# Reshaping a minibinder against a hydrogenase maturation protease

The starting design was a helical minibinder of 65 residues that laid its second and third helices against a hydrogenase maturation protease from Gammaproteobacteria. All structures and outcomes here were computed rather than measured, and real binding may differ.

Target sequence: MRCARTAWPCSAPGAGARAPGRREMPHLAPQLAAFIRPPVCVLGFGNRLWRDDGAGSHLAETLGGCPGVTAVDGGAVPENHLEQVVRAGPGCVLLVDAADFGGRPGEARLLEPSALARAGLSTHAGSAQMLARYLAARTGAPVALLAIQPADCSAGDGLSPPVAEAVAALVAYFRNEQAQALRSMR

Starting binder: MDDDDRALLARFEARYGPRDSPVLIRLYALATGRGDPDLIAEFREVLGDEMFAILRRLVDRMRRR

The two are predicted to dock like this:
């Protein structure tokens, strides 16, 4: 279910002992490391006019210029940026989108692209799955969905605090992984 | 766009919403334009026969414009 159609419930705040996005990186980072096959292409999408619905678009924009990563900001129309992904010749593709998978606000998960359809409430899950299948066919590369649980998809600009923290943590992850990869070249 | 085209789009949007529908329509148009039978078959598998038939008709009518 895309966030712009419904107001997301405010969940109980996480304990002040941790930031939601930072906490999730210890579990998510091994999954990303196992999936990533350089060169990495990130296709982020969503509508920035609806706050957290723009999380994937914001992530891709913020990753711009990261060595070893081709970041494509698809905005609200990812279908218009597919040739940019194909031309990058990626070793893997990450689709990044805000999605309600029943997690805590700002939680991120690496999912098979079909996973939202299999959840049984997937009247809107087809586009991510078919984007992934199209890109896999065109690139020959594996494609996964990096889903970010939104907190607020009301009309307005900017990300909610837990989603902004999740985006920042993911950007830091990609920047750190590429810096380590460069240092390990001999 | 005539009344039949609007009715087909309305049925498709009722199922997939106004944000997913144009993505699916564009992807199907791209798949058929490239002649990719395996990807086209995946559209039918994922969407089911009814919605696939609607999608096919929408793309066919859009190409005649």
């Amino acid at each position: 279910m895309r966030c712009a159609r419904t107001a997301w419930p405010c969940s109980a705040p996480g304990a002040g002992a941790r930031a939601p996005g930072r906490r999730e990186m210890p579990h998510l980072a091994p999954q990303l490391a196992a999936f990533i096959r350089p060169p990495v292409c990130v296709l982020g999408f969503g509508n920035r006019l609806w706050r957290d619905d723009g999380a994937g678009s914001h992530l891709a924009e913020t990753l711009g210029g990261c060595p070893g990563v081709t970041a494509v900001d698809g905005g609200a129309v990812p279908e218009n940026h597919l040739e940019q992904v194909v031309r990058a010749g990626p070793g893997c593709v990450l689709l990044v989108d805000a999605a309600d998978f029943g997690g805590r606000p700002g939680e991120a998960r690496l999912l098979e692209p079909s996973a939202l359809a299999r959840a049984g409430l997937s009247t809107h899950a087809g586009s991510a799955q078919m984007l992934a299948r199209y890109l896999a066919a065109r690139t020959g590369a594996p494609v996964a969905l990096l889903a970010i649980q939104p907190a607020d998809c009301s009309a307005g600009d900017g990300l909610s605090p837990p989603v902004a923290e999740a985006v920042a943590a993911l950007v830091a992850y990609f920047r750190n992984e590429q810096a380590q990869a460069l240092r390990s070249m001999r | 766009m005539d009344d039949d085209d609007r009715a087909l789009l309305a049925r498709f949007e009722a199922r997939y919403g106004p944000r997913d529908s144009p993505v699916l329509i564009r992807l199907y148009a791209l798949a058929t334009g490239r002649g990719d039978p395996d990807l086209i078959a995946e559209f039918r598998e994922v969407l089911g026969d009814e919605m696939f038939a609607i999608l096919r008709r929408l793309v066919d009518r859009m190409r005649r414009r």

The interface centred on the target helix running from G126 to R138. Binder helix 2 met it through V23, L24, L27 and L30, and helix 3 through L39, E42, F43 and V46, with the target's M130 in their midst. At one end, binder D20 hydrogen-bonded to target S127 and binder R19 paired with target D53. At the other, binder R34 lay close to the like-charged target R138.

## 1. E42Q

Binder E42, on helix 3, lay against target M130 and formed a salt bridge with target R133. The E42Q form was predicted to perform better than the starting design and became the running best.

The glutamine hydrogen-bonded to R133, while binder E45 took up the salt bridge. The gain probably came from this division of labour, which gave the arginine both a neutral partner and a charged one.

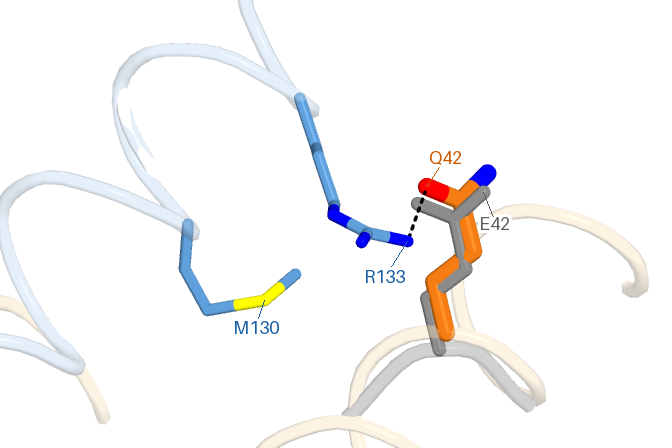
E42Q beside target M130 and R133, with the old side chain in gray, the new one in orange and target residues in blue. Each close-up shows one of several predicted models, with close polar atoms joined by dashes; a bond that most other predictions lack is treated as absent in the text.

## 2. F43M

Next along helix 3, F43 rested on target M130. With F43M, predicted binding was far poorer, and the edit was dropped.

Methionine still reached M130, but binder D20 lost a hydrogen bond to the backbone of target H124. A rigid ring may brace the binder's helices in a way that a flexible chain cannot.

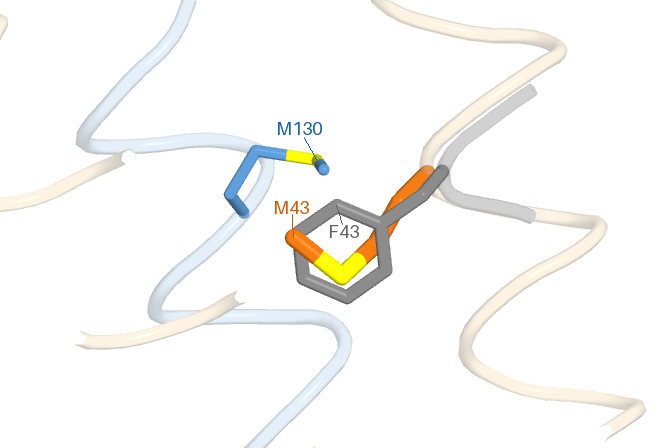
F43M shown with target M130.

## 3. R15K

Binder R15, on helix 1, only grazed target T123. The R15K variant's computed affinity stayed about level with the running best, and arginine was retained.

Lysine made no lasting contact with the target. Exchanging one positive side chain for another at the rim seemed to matter little.

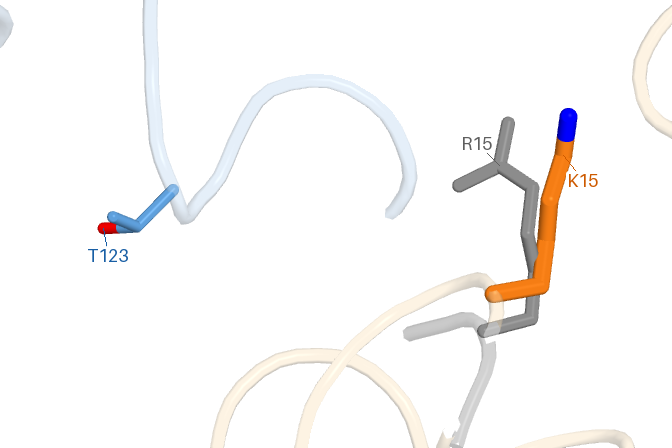
R15K shown with target T123.

## 4. D20I

At the start of helix 2, D20 hydrogen-bonded to target S127 and to both the backbone and side chain of target H124. With D20I present, the binder's hold was expected to loosen greatly, so aspartate stayed.

Isoleucine leaned on target T123 and H124, but its side chain cannot form hydrogen bonds. It probably covered polar groups without giving them a partner.

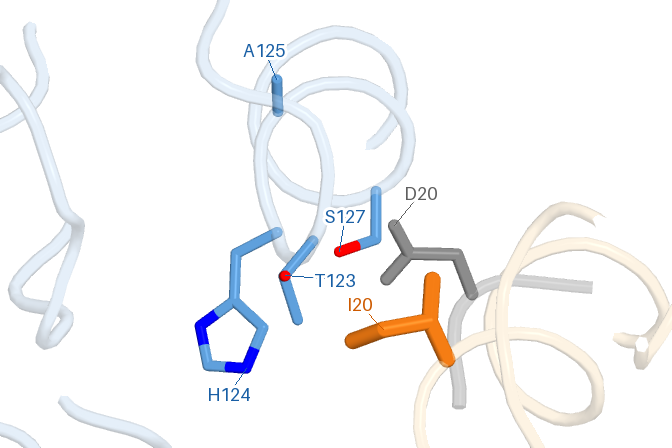
D20I among target T123, H124, A125 and S127.

## 5. V23W and L39Y

V23, on helix 2, touched target E79, S127 and L131, while L39, on helix 3, lay against target R133 and Y134. The form carrying V23W and L39Y was predicted to perform far worse than the running best, and neither edit was kept.

Tryptophan extended to target F45 and P78 and hydrogen-bonded to E79, and tyrosine bonded to the backbone of target M130. Binder V46 reached target G126, but binder D20 lost its bond to the target's H124 backbone. The added bulk may have shifted the binder, though this variant could not show which edit was responsible.

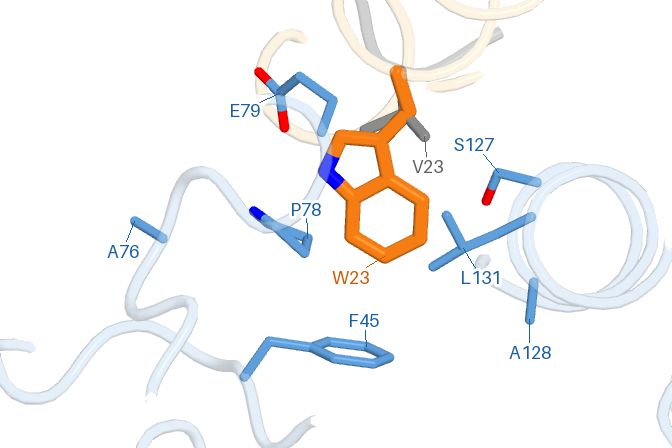
V23W with nearby target residues, including F45, P78, E79, S127 and L131.

## 6. R34E

Binder R34, at the end of helix 2, pressed against target R138, bringing two positive charges together. With R34E, modelled binding was comparable, and the running best stood.

Glutamate formed a salt bridge with R138, and binder R19 gained a hydrogen bond to target H124. These contacts do not explain the lack of improvement, although salt bridges exposed to water often contribute little.

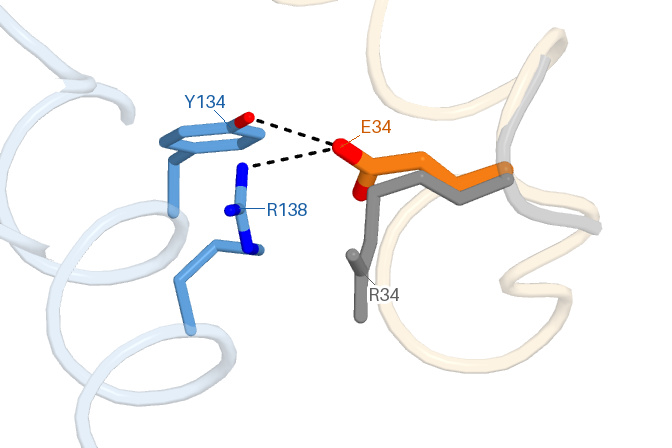
R34E beside target Y134 and R138.

## 7. Q42W

The glutamine now at binder position 42 lay along target R133 and hydrogen-bonded to it. The Q42W variant's predicted affinity sank far below the running best, so glutamine remained.

Tryptophan spread across target Q129, M130 and R133 without that hydrogen bond. Elsewhere, binder D20 lost its packing and backbone bond with target H124, binder L24 left target S127, and binder R19 approached the like-charged target R5. The large ring probably disturbed the seating of helix 2.

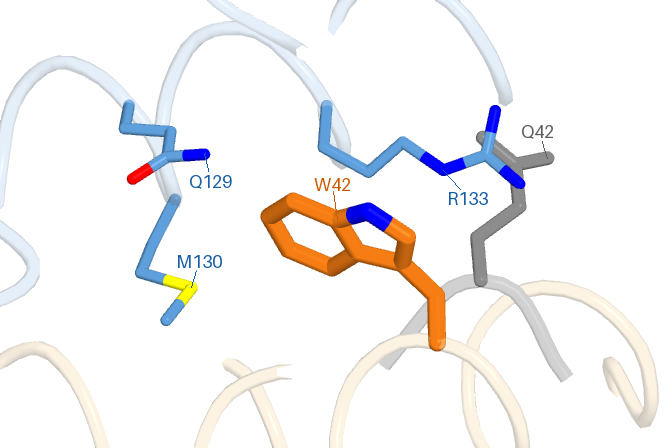
Q42W with target Q129, M130 and R133.

## 8. R19N and L47Y

R19, in the loop before helix 2, formed salt bridges with target D53 and D97, whereas L47, on helix 3, had no persistent target contact. With R19N and L47Y together, the hold was expected to loosen, and both were set aside.

Asparagine gave up the salt bridges and merely brushed target T123, while tyrosine settled on target M130. Binder D20 lost its bond to the target's H124 backbone, and binder L24 lost touch with target S127. Removing the charge pairing was a plausible cost, but either edit could have contributed.

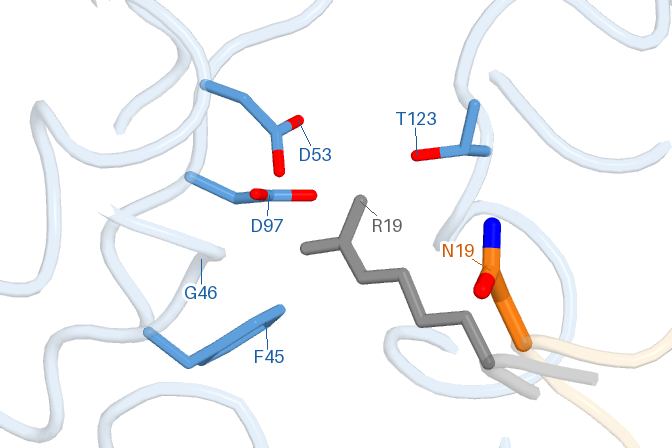
R19N with nearby target residues, including D53, D97 and T123.

## 9. V23W

Here V23W came alone, replacing the valine that sat among target E79, S127 and L131. This form was predicted to perform far worse than the running best and was discarded.

The ring again reached target F45 and P78, this time without a hydrogen bond to E79. Tryptophan was therefore enough to cause a large loss without L39Y, probably because the site has room only for a compact side chain.

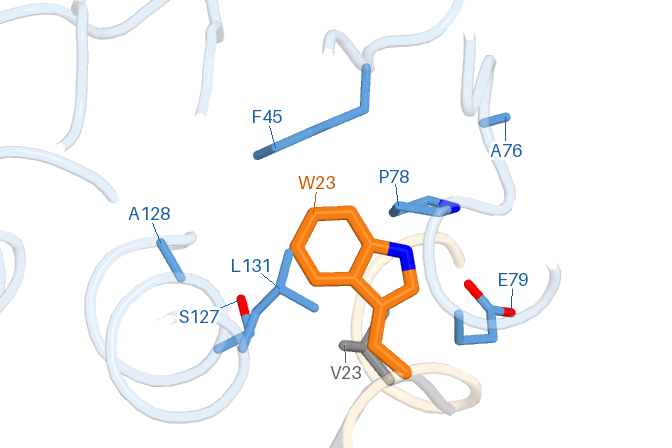
V23W as a single edit, with target residues including F45, P78, E79, S127 and L131.

## 10. D20L

D20L put leucine in place of the binder aspartate that hydrogen-bonded to target H124 and S127. Predicted binding was poorer, and aspartate again stayed.

Leucine kept only a packing contact with S127. The penalty was smaller than with isoleucine, but both results suggested that hydrophobic contact could not substitute for hydrogen bonding here.

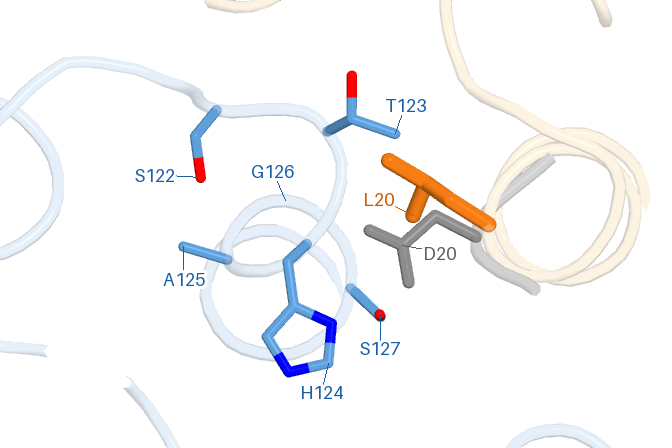
D20L beside the target segment from S122 to S127.

## 11. L47Y

L47Y was now made alone, at the helix 3 position where leucine had no regular contact with the target. The variant's computed affinity fell below the running best, and leucine was kept.

Tyrosine only skimmed target M130, which does little to explain the loss; it may have upset the binder's own packing. Since L47Y was unfavourable by itself, the earlier paired result could not be pinned on R19N.

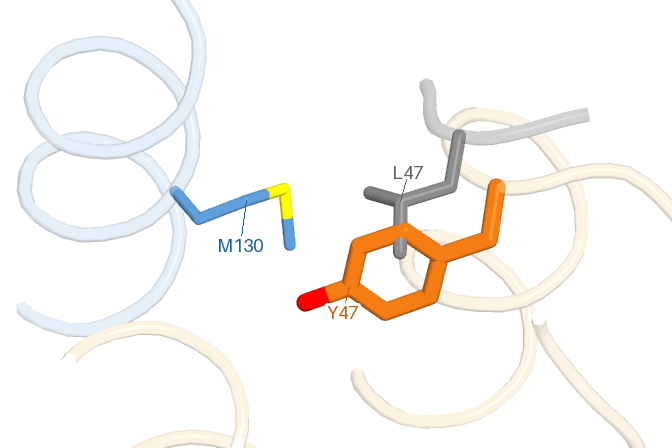
L47Y shown with target M130.

## 12. L24F and L30V

On helix 2, L24 nestled against target S127 and M130, and L30 against target Y134. With L24F and L30V present, the hold was expected to loosen sharply, so both leucines remained.

Phenylalanine kept its predecessor's partners and added target G126, while valine still touched Y134. The contacts offered no clear explanation. Crowding by the ring and valine's weaker preference for helices were both possible, and the two edits were not separated.

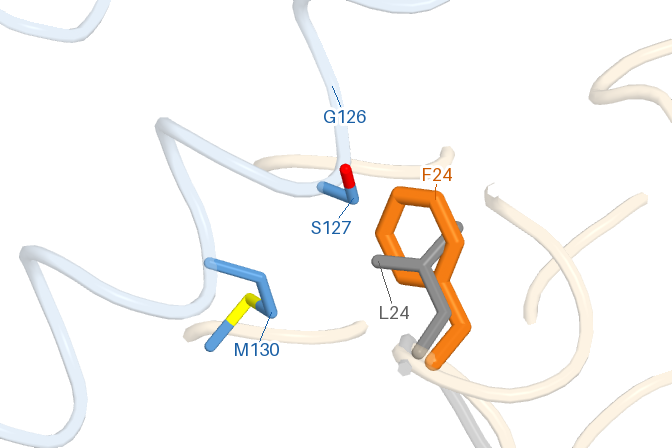
L24F with target G126, S127 and M130.

## 13. Y16L

In the running best, Y16 on helix 1 made only glancing contact with target T123 and H124. The Y16L form was predicted to perform about on a par with that design and was not adopted.

Leucine had no sustained target contact. As with neighbouring binder position 15, this side chain appeared to contribute little to the interface.

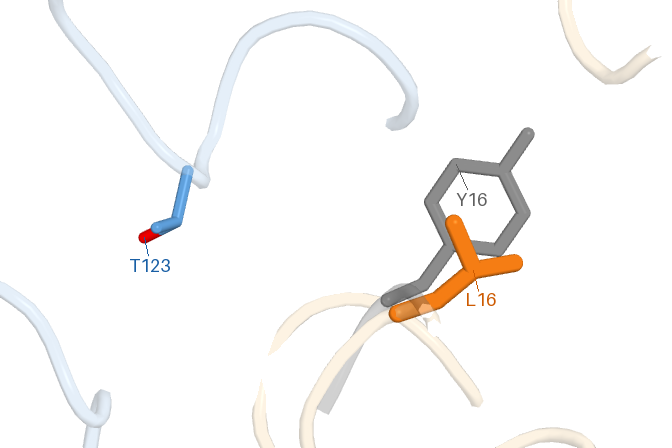
Y16L shown with target T123.

## 14. D36M

Binder D36, in the loop between helices 2 and 3, scarcely reached target A137. With D36M, predicted binding was better, and the edit joined E42Q in the running best.

Methionine lay against target Y134 and R138, and binder R34 gained a salt bridge with target E83. A longer, nonpolar side chain probably suited the tyrosine ring and the aliphatic stem of the arginine. Removing the nearby negative charge may also have freed R34 to pair with the target.

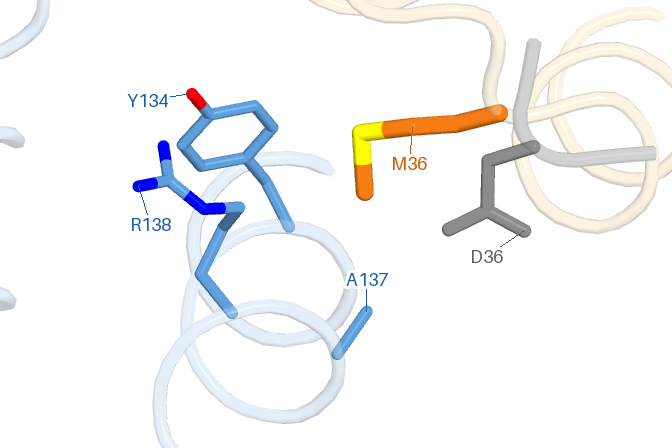
D36M beside target Y134, A137 and R138.

## 15. D20S and A29Q

Both edits fell on helix 2, where D20 hydrogen-bonded to target S127 and the target's H124 backbone, and A29 made no stable target contact. The predicted affinity of the variant with D20S and A29Q rose above the running best, and both were carried forward.

Serine kept the bond to S127 and bonded to the backbone of target T123 in place of H124. Glutamine found no consistent partner on the target. A small hydrogen-bonding residue may suit position 20, consistent with the isoleucine and leucine results. However, A29Q could have acted indirectly, so the gain belonged to the pair.

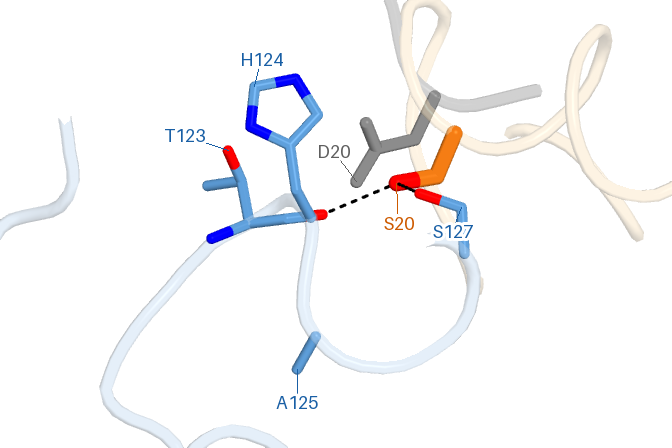
D20S among target T123, H124, A125 and S127.

## The final design and what this target wants

The best design overall carried D20S, A29Q, D36M and E42Q. It was predicted to bind far better than the start, and its interface was modelled with confidence.

Final binder: MDDDDRALLARFEARYGPRSSPVLIRLYQLATGRGMPDLIAQFREVLGDEMFAILRRLVDRMRRR

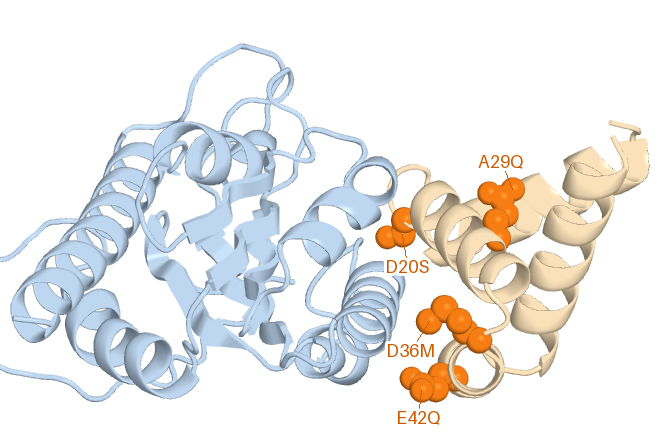
The final complex, with the target in pale blue, the binder in pale orange and side chains that differ from the start as orange spheres.

The predictions favour a closely fitted hydrophobic face over the target's M130, L131 and Y134. Binder L24, L27, L30, L39, F43 and V46 supplied it, and methionine at 36 extended it toward target R138. Within the binder, phenylalanine was preferred to methionine at 43, and compact valine to tryptophan at 23.

Around that face, they favour modestly sized polar side chains: a hydrogen-bonding residue at binder position 20 for target S127 and the adjoining loop, and glutamine at 42, sharing target R133 with binder E45. Binder R19 kept its salt bridge to target D53, though its value was never isolated. The edits at binder positions 15, 16 and 34 made little difference.

The predictions argue against hydrophobic residues at binder position 20, tryptophan at 23 or 42, and tyrosine at 47. Large rings often touched more of this target, yet every variant that introduced one was predicted to bind less well.